Designing a nanobody against an Lrp/AsnC family regulator

The surface this nanobody covers is formed by a helix, a neighboring β-strand and the loop that follows the strand, and it mixes hydrophobic side chains with polar and charged ones. It belongs to an Lrp/AsnC family transcriptional regulator from an unclassified Novosphingobium. Every complex described here is a model, and every outcome is computed rather than measured.

Target sequence: MARHKRLEKLGVITGYRTEIALALIRPSIRVMIEMRLARHSTDDFRHLEMLLREDNRVLEAAEISGKMDYYASLCLRDMNELRDFIDNLTGKAPVIEAVNSFVVLHMAKSPIVPPLE

Starting nanobody: QVQLQESGGGLVMTGGSLRLSCAVSGRSIELFSFAWFRQAPGKEREFVSGMDPLFDKTYSADSVKDRFTISRDKTKNTVYLQMNSLKPEDTAVYYCAAINQFSSNTLKDPRDYDYWGQGTQVTVSS

The predicted pose of the binder on its target:
Amino acid sequence: MARHKRLEKLGVITGYRTEIALALIRPSIRVMIEMRLARHSTDDFRHLEMLLREDNRVLEAAEISGKMDYYASLCLRDMNELRDFIDNLTGKAPVIEAVNSFVVLHMAKSPIVPPLE
Amino acid sequence: QVQLQESGGGLVMTGGSLRLSCAVSGRSIELFSFAWFRQAPGKEREFVSGMDPLFDKTYSADSVKDRFTISRDKTKNTVYLQMNSLKPEDTAVYYCAAINQFSSNTLKDPRDYDYWGQGTQVTVSS
């Protein structure tokens, strides 16, 4: 208990999380999306980031290098929800000019914290 | 693993119709975008028609627009190409292709696709 609070004060521990096996509770799909924006203004990125941050179905989101500008990892119920997610997101952020979606066929390794050594 | 098998090719007279089938095994067709390509002797493989079920979108090459229609049947796990008003220049080997990707853009380059069938011959005679 006291050791965890010291690490939190030093910024080494940034939070706690519990993993839930959603497949044991209900059917779900994991989807990765990448997006290209028509414009690259600070306000457009901030708006997109807010929309992604506020949606609990988004597990991870990041600006990326290359031909696409932004990446997000999703956990959704099915393909109908994916369609609805994309329609809603592009409706709220019309700066999104292109979307690629990749349904995870098999999860070989779950996200981990990078090694400290 | 995804496997694609085309069928329904054959000999048909000019003005006739054929329906090609692409049977998909190993995975549900709901996870993929699909396209048909064709290759005539001595020519490069060219795009015919494609579909992206996530964006509810189908698209076709100008040369076959309004004559060819791509579709799917989820219960049979099969993709189709309905070819109407066939012309001798439609003579080619037709290939079904798939990729585990959905895009708001059209995917017309053969290099966009990871999975391919072996092809089915369509011959249109005068």

Residues are numbered sequentially along each chain, not by an antibody convention. In the starting design, which is the first lead, CDR1 rests on target Val103 and Leu105. CDR2 meets the target helix at Leu82, Arg83 and Ile86, while CDR3 runs along the strand and forms backbone hydrogen bonds with target Val99 and Ser101.

1. The CDR3 change N100T leaves the design about level with the start in silico. Binder Asn100 lies against target Leu105, and threonine does the same. Exchanging one small polar side chain for another brings no evident advantage, so asparagine stays.

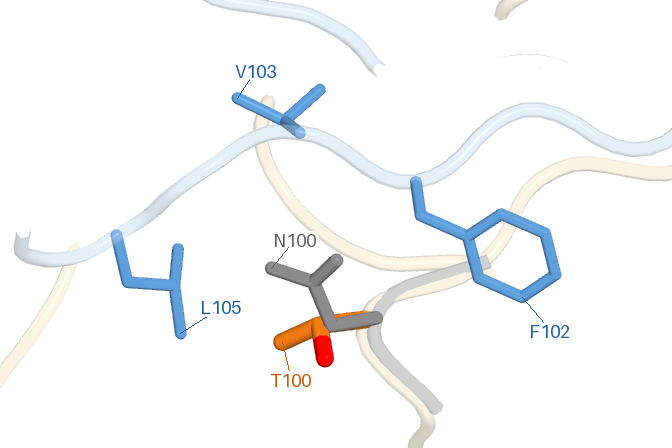
N100T is shown near target Phe102, Val103 and Leu105, with the old side chain in gray, the new one in orange and target residues in blue. Each close-up shows one of several predicted models, with close polar atoms joined by dashes; only those that persist from model to model count as bonds in the text.

2. With P53L in CDR2, the variant is far inferior to the current lead by the score. The backbone of binder Pro53 hydrogen-bonds to target Arg83, whereas the leucine variant cannot be placed reliably on the target. Proline restricts backbone geometry and may hold this loop in a useful shape. It is retained.

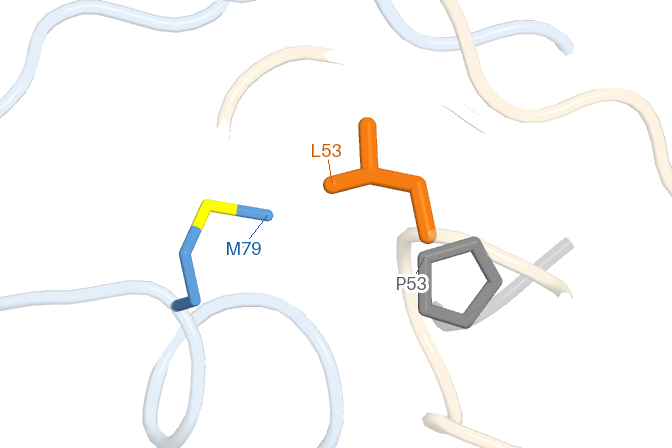
P53L is shown with target Met79.

3. Q101M, in CDR3, outperforms the current lead in silico. Binder Gln101 packs against target Phe102, and methionine keeps that contact while also reaching target Asn100. Its flexible, nonpolar side chain probably fits against the aromatic ring better than an amide does. The change is carried forward.

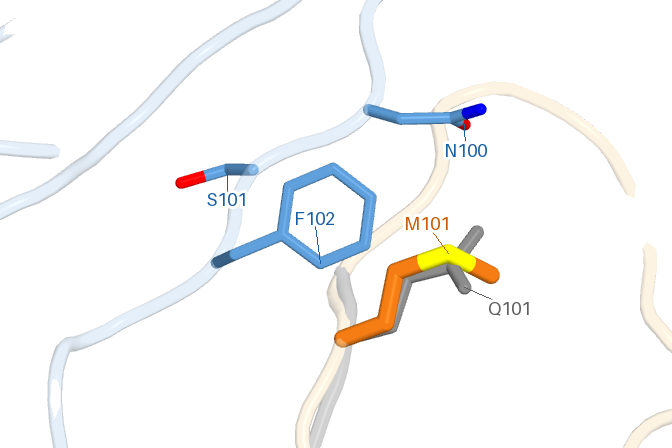
Q101M appears beside target Asn100, Ser101 and Phe102.

4. The variant carrying F55R in CDR2 underperforms the new lead in silico. Binder Phe55 contacts target Ile86 and Val99, whereas arginine forms a salt bridge with target Asp87, and the nanobody shifts position. Binder Ile99, Asn100 and Met101 gain contacts with target Asn100, Phe102 and Met79, respectively. Meanwhile, binder Pro53 loses its hydrogen bond to target Arg83, and binder Leu54 and Asn100 leave target Leu82 and Leu105. The new interactions apparently do not repay the lost ones, and Phe55 stays.

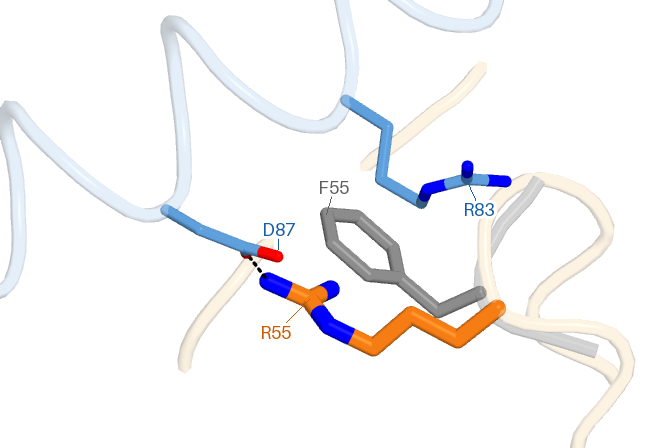
F55R is shown with target Arg83 and Asp87, with the earlier binder superimposed on the variant's pose.

5. By the score, S104Q in CDR3 is far inferior to the current lead. Binder Ser104 pairs its backbone with that of target Val99 and makes a further hydrogen bond to the same backbone. With glutamine, no dependable binding arrangement emerges. Its longer side chain may be hard to accommodate where the chains approach so closely, and the change is dropped.

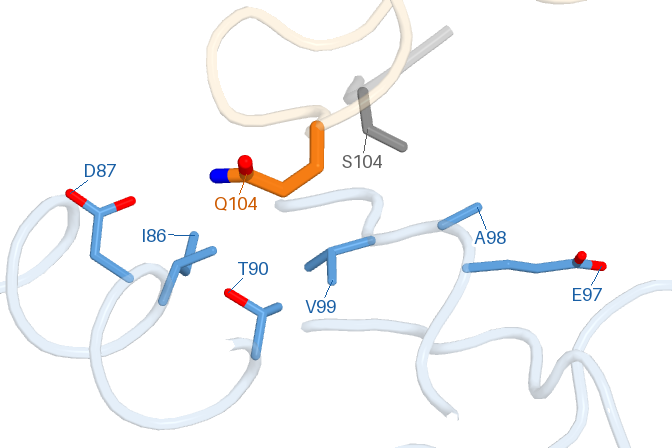
S104Q is drawn among target Ile86, Asp87, Thr90, Glu97, Ala98 and Val99.

6. F102W enlarges an aromatic residue in CDR3 and underperforms the current lead in silico. Binder Phe102 sits against target Met79, Ser101 and Val103, with a backbone hydrogen bond to Ser101. Tryptophan preserves all of this and adds target Leu82. Elsewhere, binder Leu54 gains target Met79, while binder Phe55 loses target Val99. The larger ring may disturb nearby packing, though the contacts alone do not settle the cause. Phenylalanine is kept.

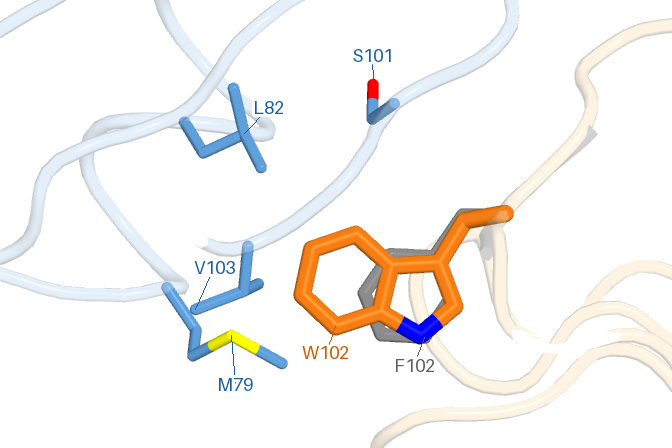
F102W is shown with target Met79, Leu82, Ser101 and Val103.

7. Introducing proline into CDR3 with S104P gives a variant that greatly underperforms the current lead in silico. The model no longer offers a convincing complex in which to trace the bonds to target Val99. Proline has no backbone amide hydrogen and constrains the chain, so it probably disrupts the pairing that serine supports. The lead is unchanged.

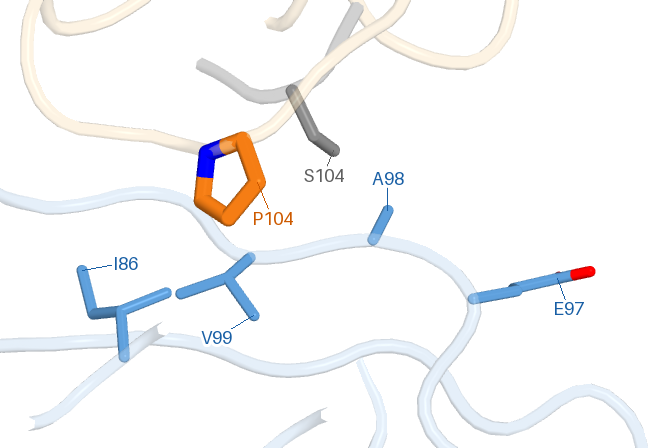
S104P appears with target Ile86, Glu97, Ala98 and Val99.

8. At the same position, S104T is superior to the current lead by the score. Threonine preserves serine's hydrogen bonds to target Val99 and also packs against that residue. Binder Phe55 exchanges its contact with target Val99 for one with target Arg83, and binder Pro53 loses its bond to that arginine. Unlike glutamine or proline, threonine keeps serine's hydroxyl and adds only a methyl group. This, with its preference for extended backbones, plausibly explains the gain. Thr104 joins Met101 in the lead.

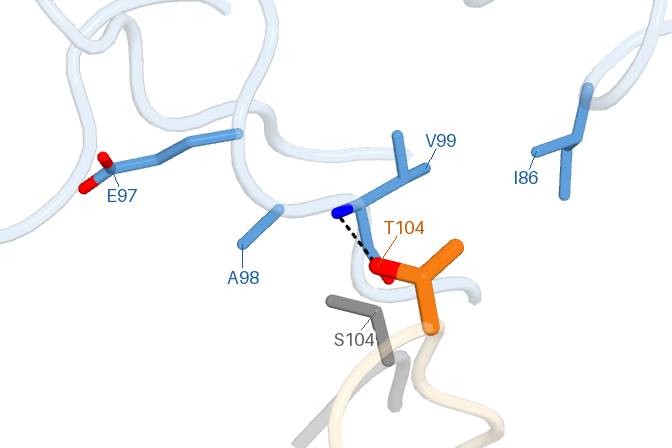
S104T is drawn beside target Ile86, Glu97, Ala98 and Val99.

9. F55R, now made alongside Thr104, underperforms the current lead in silico by a wide margin. The phenylalanine's packing against target Arg83 and Ile86 gives way to a salt bridge with target Asp87. In CDR3, binder Met101 loses target Phe102, and binder Phe102 loses its backbone bond to target Ser101. In both backgrounds, then, the charge pair seems a poor substitute for the ring, and Phe55 remains.

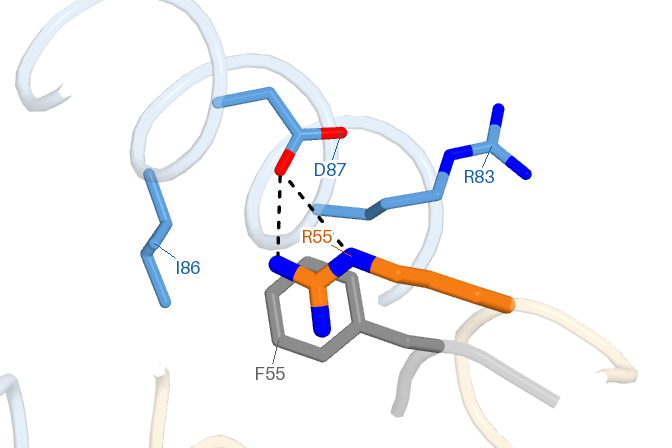
F55R is shown near target Arg83, Ile86 and Asp87.

10. The CDR3 change N105K is far inferior to the current lead by the score. Binder Asn105 only grazes target Arg36, Glu97 and Ala98, yet the lysine variant has no well-defined placement. Extra length or repulsion from target Arg36 could contribute, but such light contacts do not explain so large an effect. Asparagine is retained.

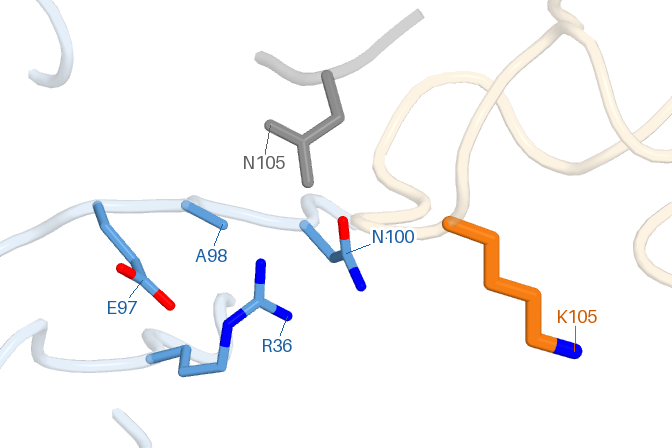
N105K is shown with target Arg36, Glu97, Ala98 and Asn100, with the variant superimposed on the earlier design's pose.

11. In CDR2, F55Q greatly underperforms the current lead in silico. Binder Phe55 lies against target Arg83 and Ile86, but with glutamine the nanobody's position becomes uncertain. A neutral polar residue and a charged one have now both fared poorly here, suggesting that this part of the helix favors a hydrophobic partner. The change is discarded.

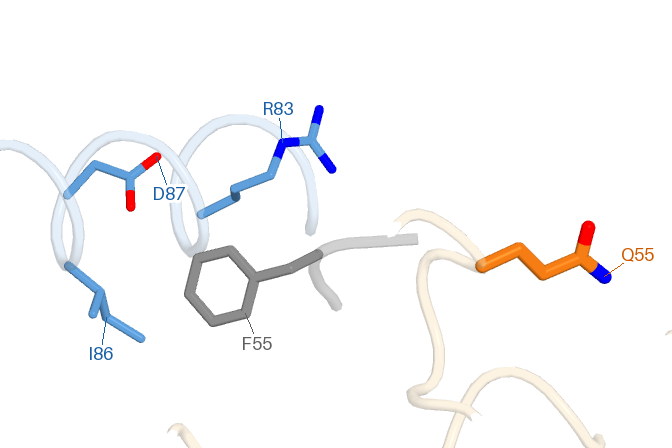
F55Q is drawn with target Arg83, Ile86 and Asp87, with the variant overlaid on the earlier design's pose.

12. M101R makes the design far inferior to the current lead by the score. Arginine touches target Asn100 and Phe102 just as methionine does, so the contacts do not account for the difference. One possibility is the cost of partly shielding a charge from water, which would also fit methionine's advantage over polar glutamine. Binder Met101 stays.

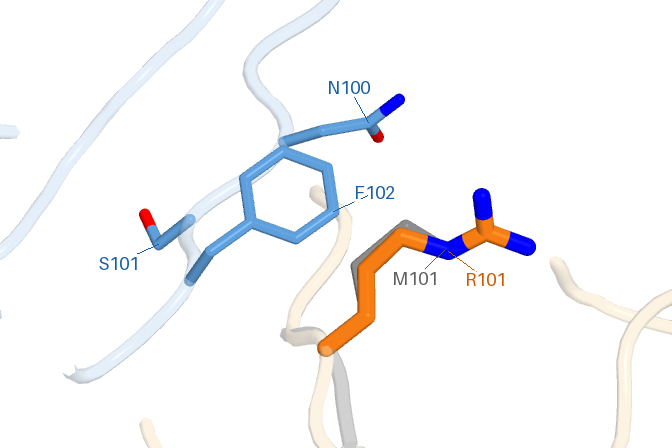
M101R appears beside target Asn100, Ser101 and Phe102.

13. With L31F in CDR1, the variant outperforms the current lead in silico. Binder Leu31 contacts target Val103 and Leu105, and phenylalanine covers both while extending to target Met79. Although binder Phe102 loses its contact with target Val103, the broader side chain at position 31 seems to fill this hydrophobic patch more effectively. Phe31 is carried forward.

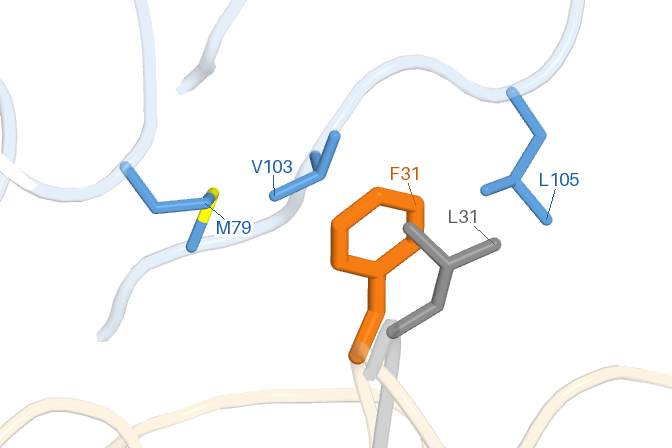
L31F is shown with target Met79, Val103 and Leu105.

14. The CDR3 variant N100M roughly ties the current lead by the score. Binder Asn100 now only brushes target Phe102 and Leu105, whereas methionine settles against Leu105. Contact with target Met79 passes from binder Phe31 to binder Leu54. Together with the threonine result, this suggests a tolerant position that contributes little, and asparagine remains.

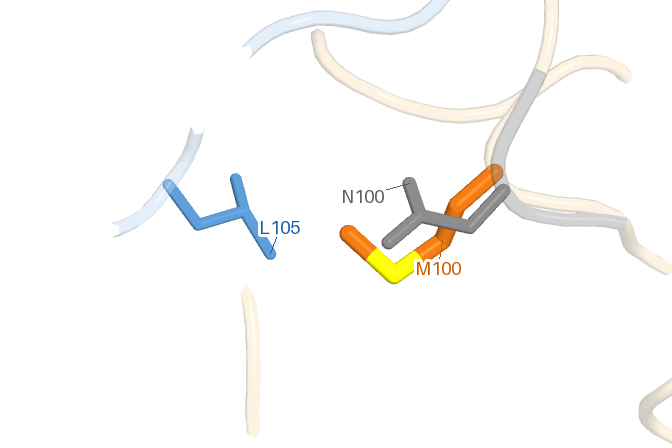
N100M is drawn next to target Leu105.

15. F102R, in CDR3, underperforms the current lead in silico by a large margin. Binder Phe102 rests on target Met79 and Ser101 and pairs with the latter's backbone, while the arginine variant yields no trustworthy arrangement. A charged side chain probably suits the neighborhood of Met79 poorly. Given the tryptophan result, size appears to matter as well, and phenylalanine is kept.

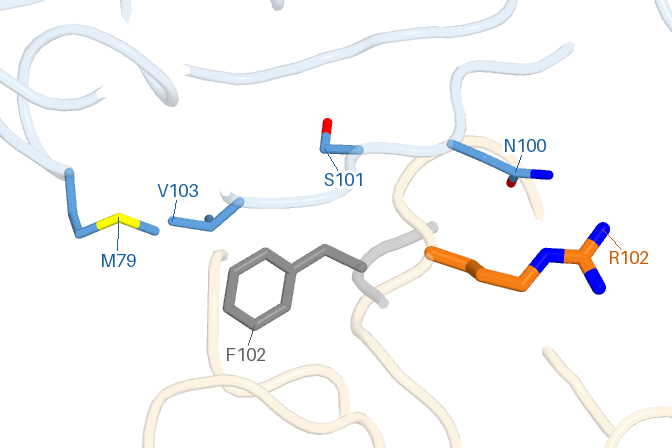
F102R is shown with target Met79, Asn100, Ser101 and Val103, with the variant superimposed on the earlier design's pose.

The best design is variant 13, which combines L31F, Q101M and S104T. It is far superior to the starting nanobody by the score, and its interface is predicted with confidence.

Final sequence: QVQLQESGGGLVMTGGSLRLSCAVSGRSIEFFSFAWFRQAPGKEREFVSGMDPLFDKTYSADSVKDRFTISRDKTKNTVYLQMNSLKPEDTAVYYCAAINMFSTNTLKDPRDYDYWGQGTQVTVSS

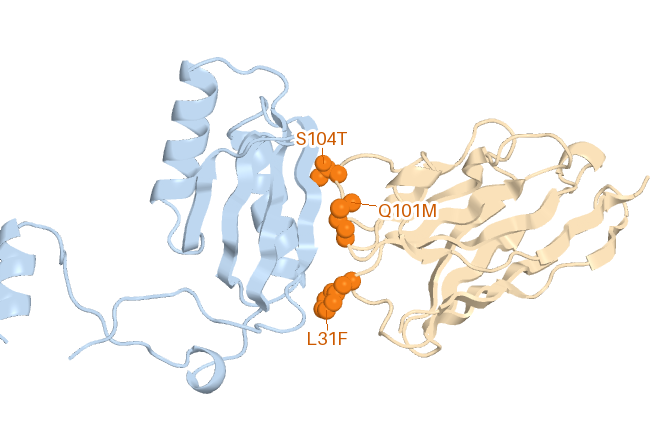
The final complex is shown with the target in pale blue, the binder in pale orange and the side chains that differ from the start as orange spheres.

For this target, the predictions favor a binder whose CDR3 pairs with the strand at target Val99 and Ser101, supported by closely fitted hydrophobic side chains. In CDR3, that means methionine at 101 against target Phe102, phenylalanine at 102 against target Met79, and a small hydroxyl-bearing residue at 104, preferably threonine. Phenylalanine is also favored at binder position 55, against target Arg83 and Ile86, and at position 31, across target Met79, Val103 and Leu105. Binder Arg27, Leu54 and Ser103 complete the modeled interface, although alternatives to them are untested, and binder position 100 accepts asparagine, threonine or methionine about equally.

Within the binder, the predictions disfavor arginine at 55, 101 or 102, glutamine at 55, tryptophan at 102, and glutamine or proline at 104. They also favor keeping Pro53 over leucine and Asn105 over lysine, even though neither makes much direct contact. An added contact or salt bridge is not enough to improve predicted binding: the favored changes add modest nonpolar surface while preserving the backbone pairing.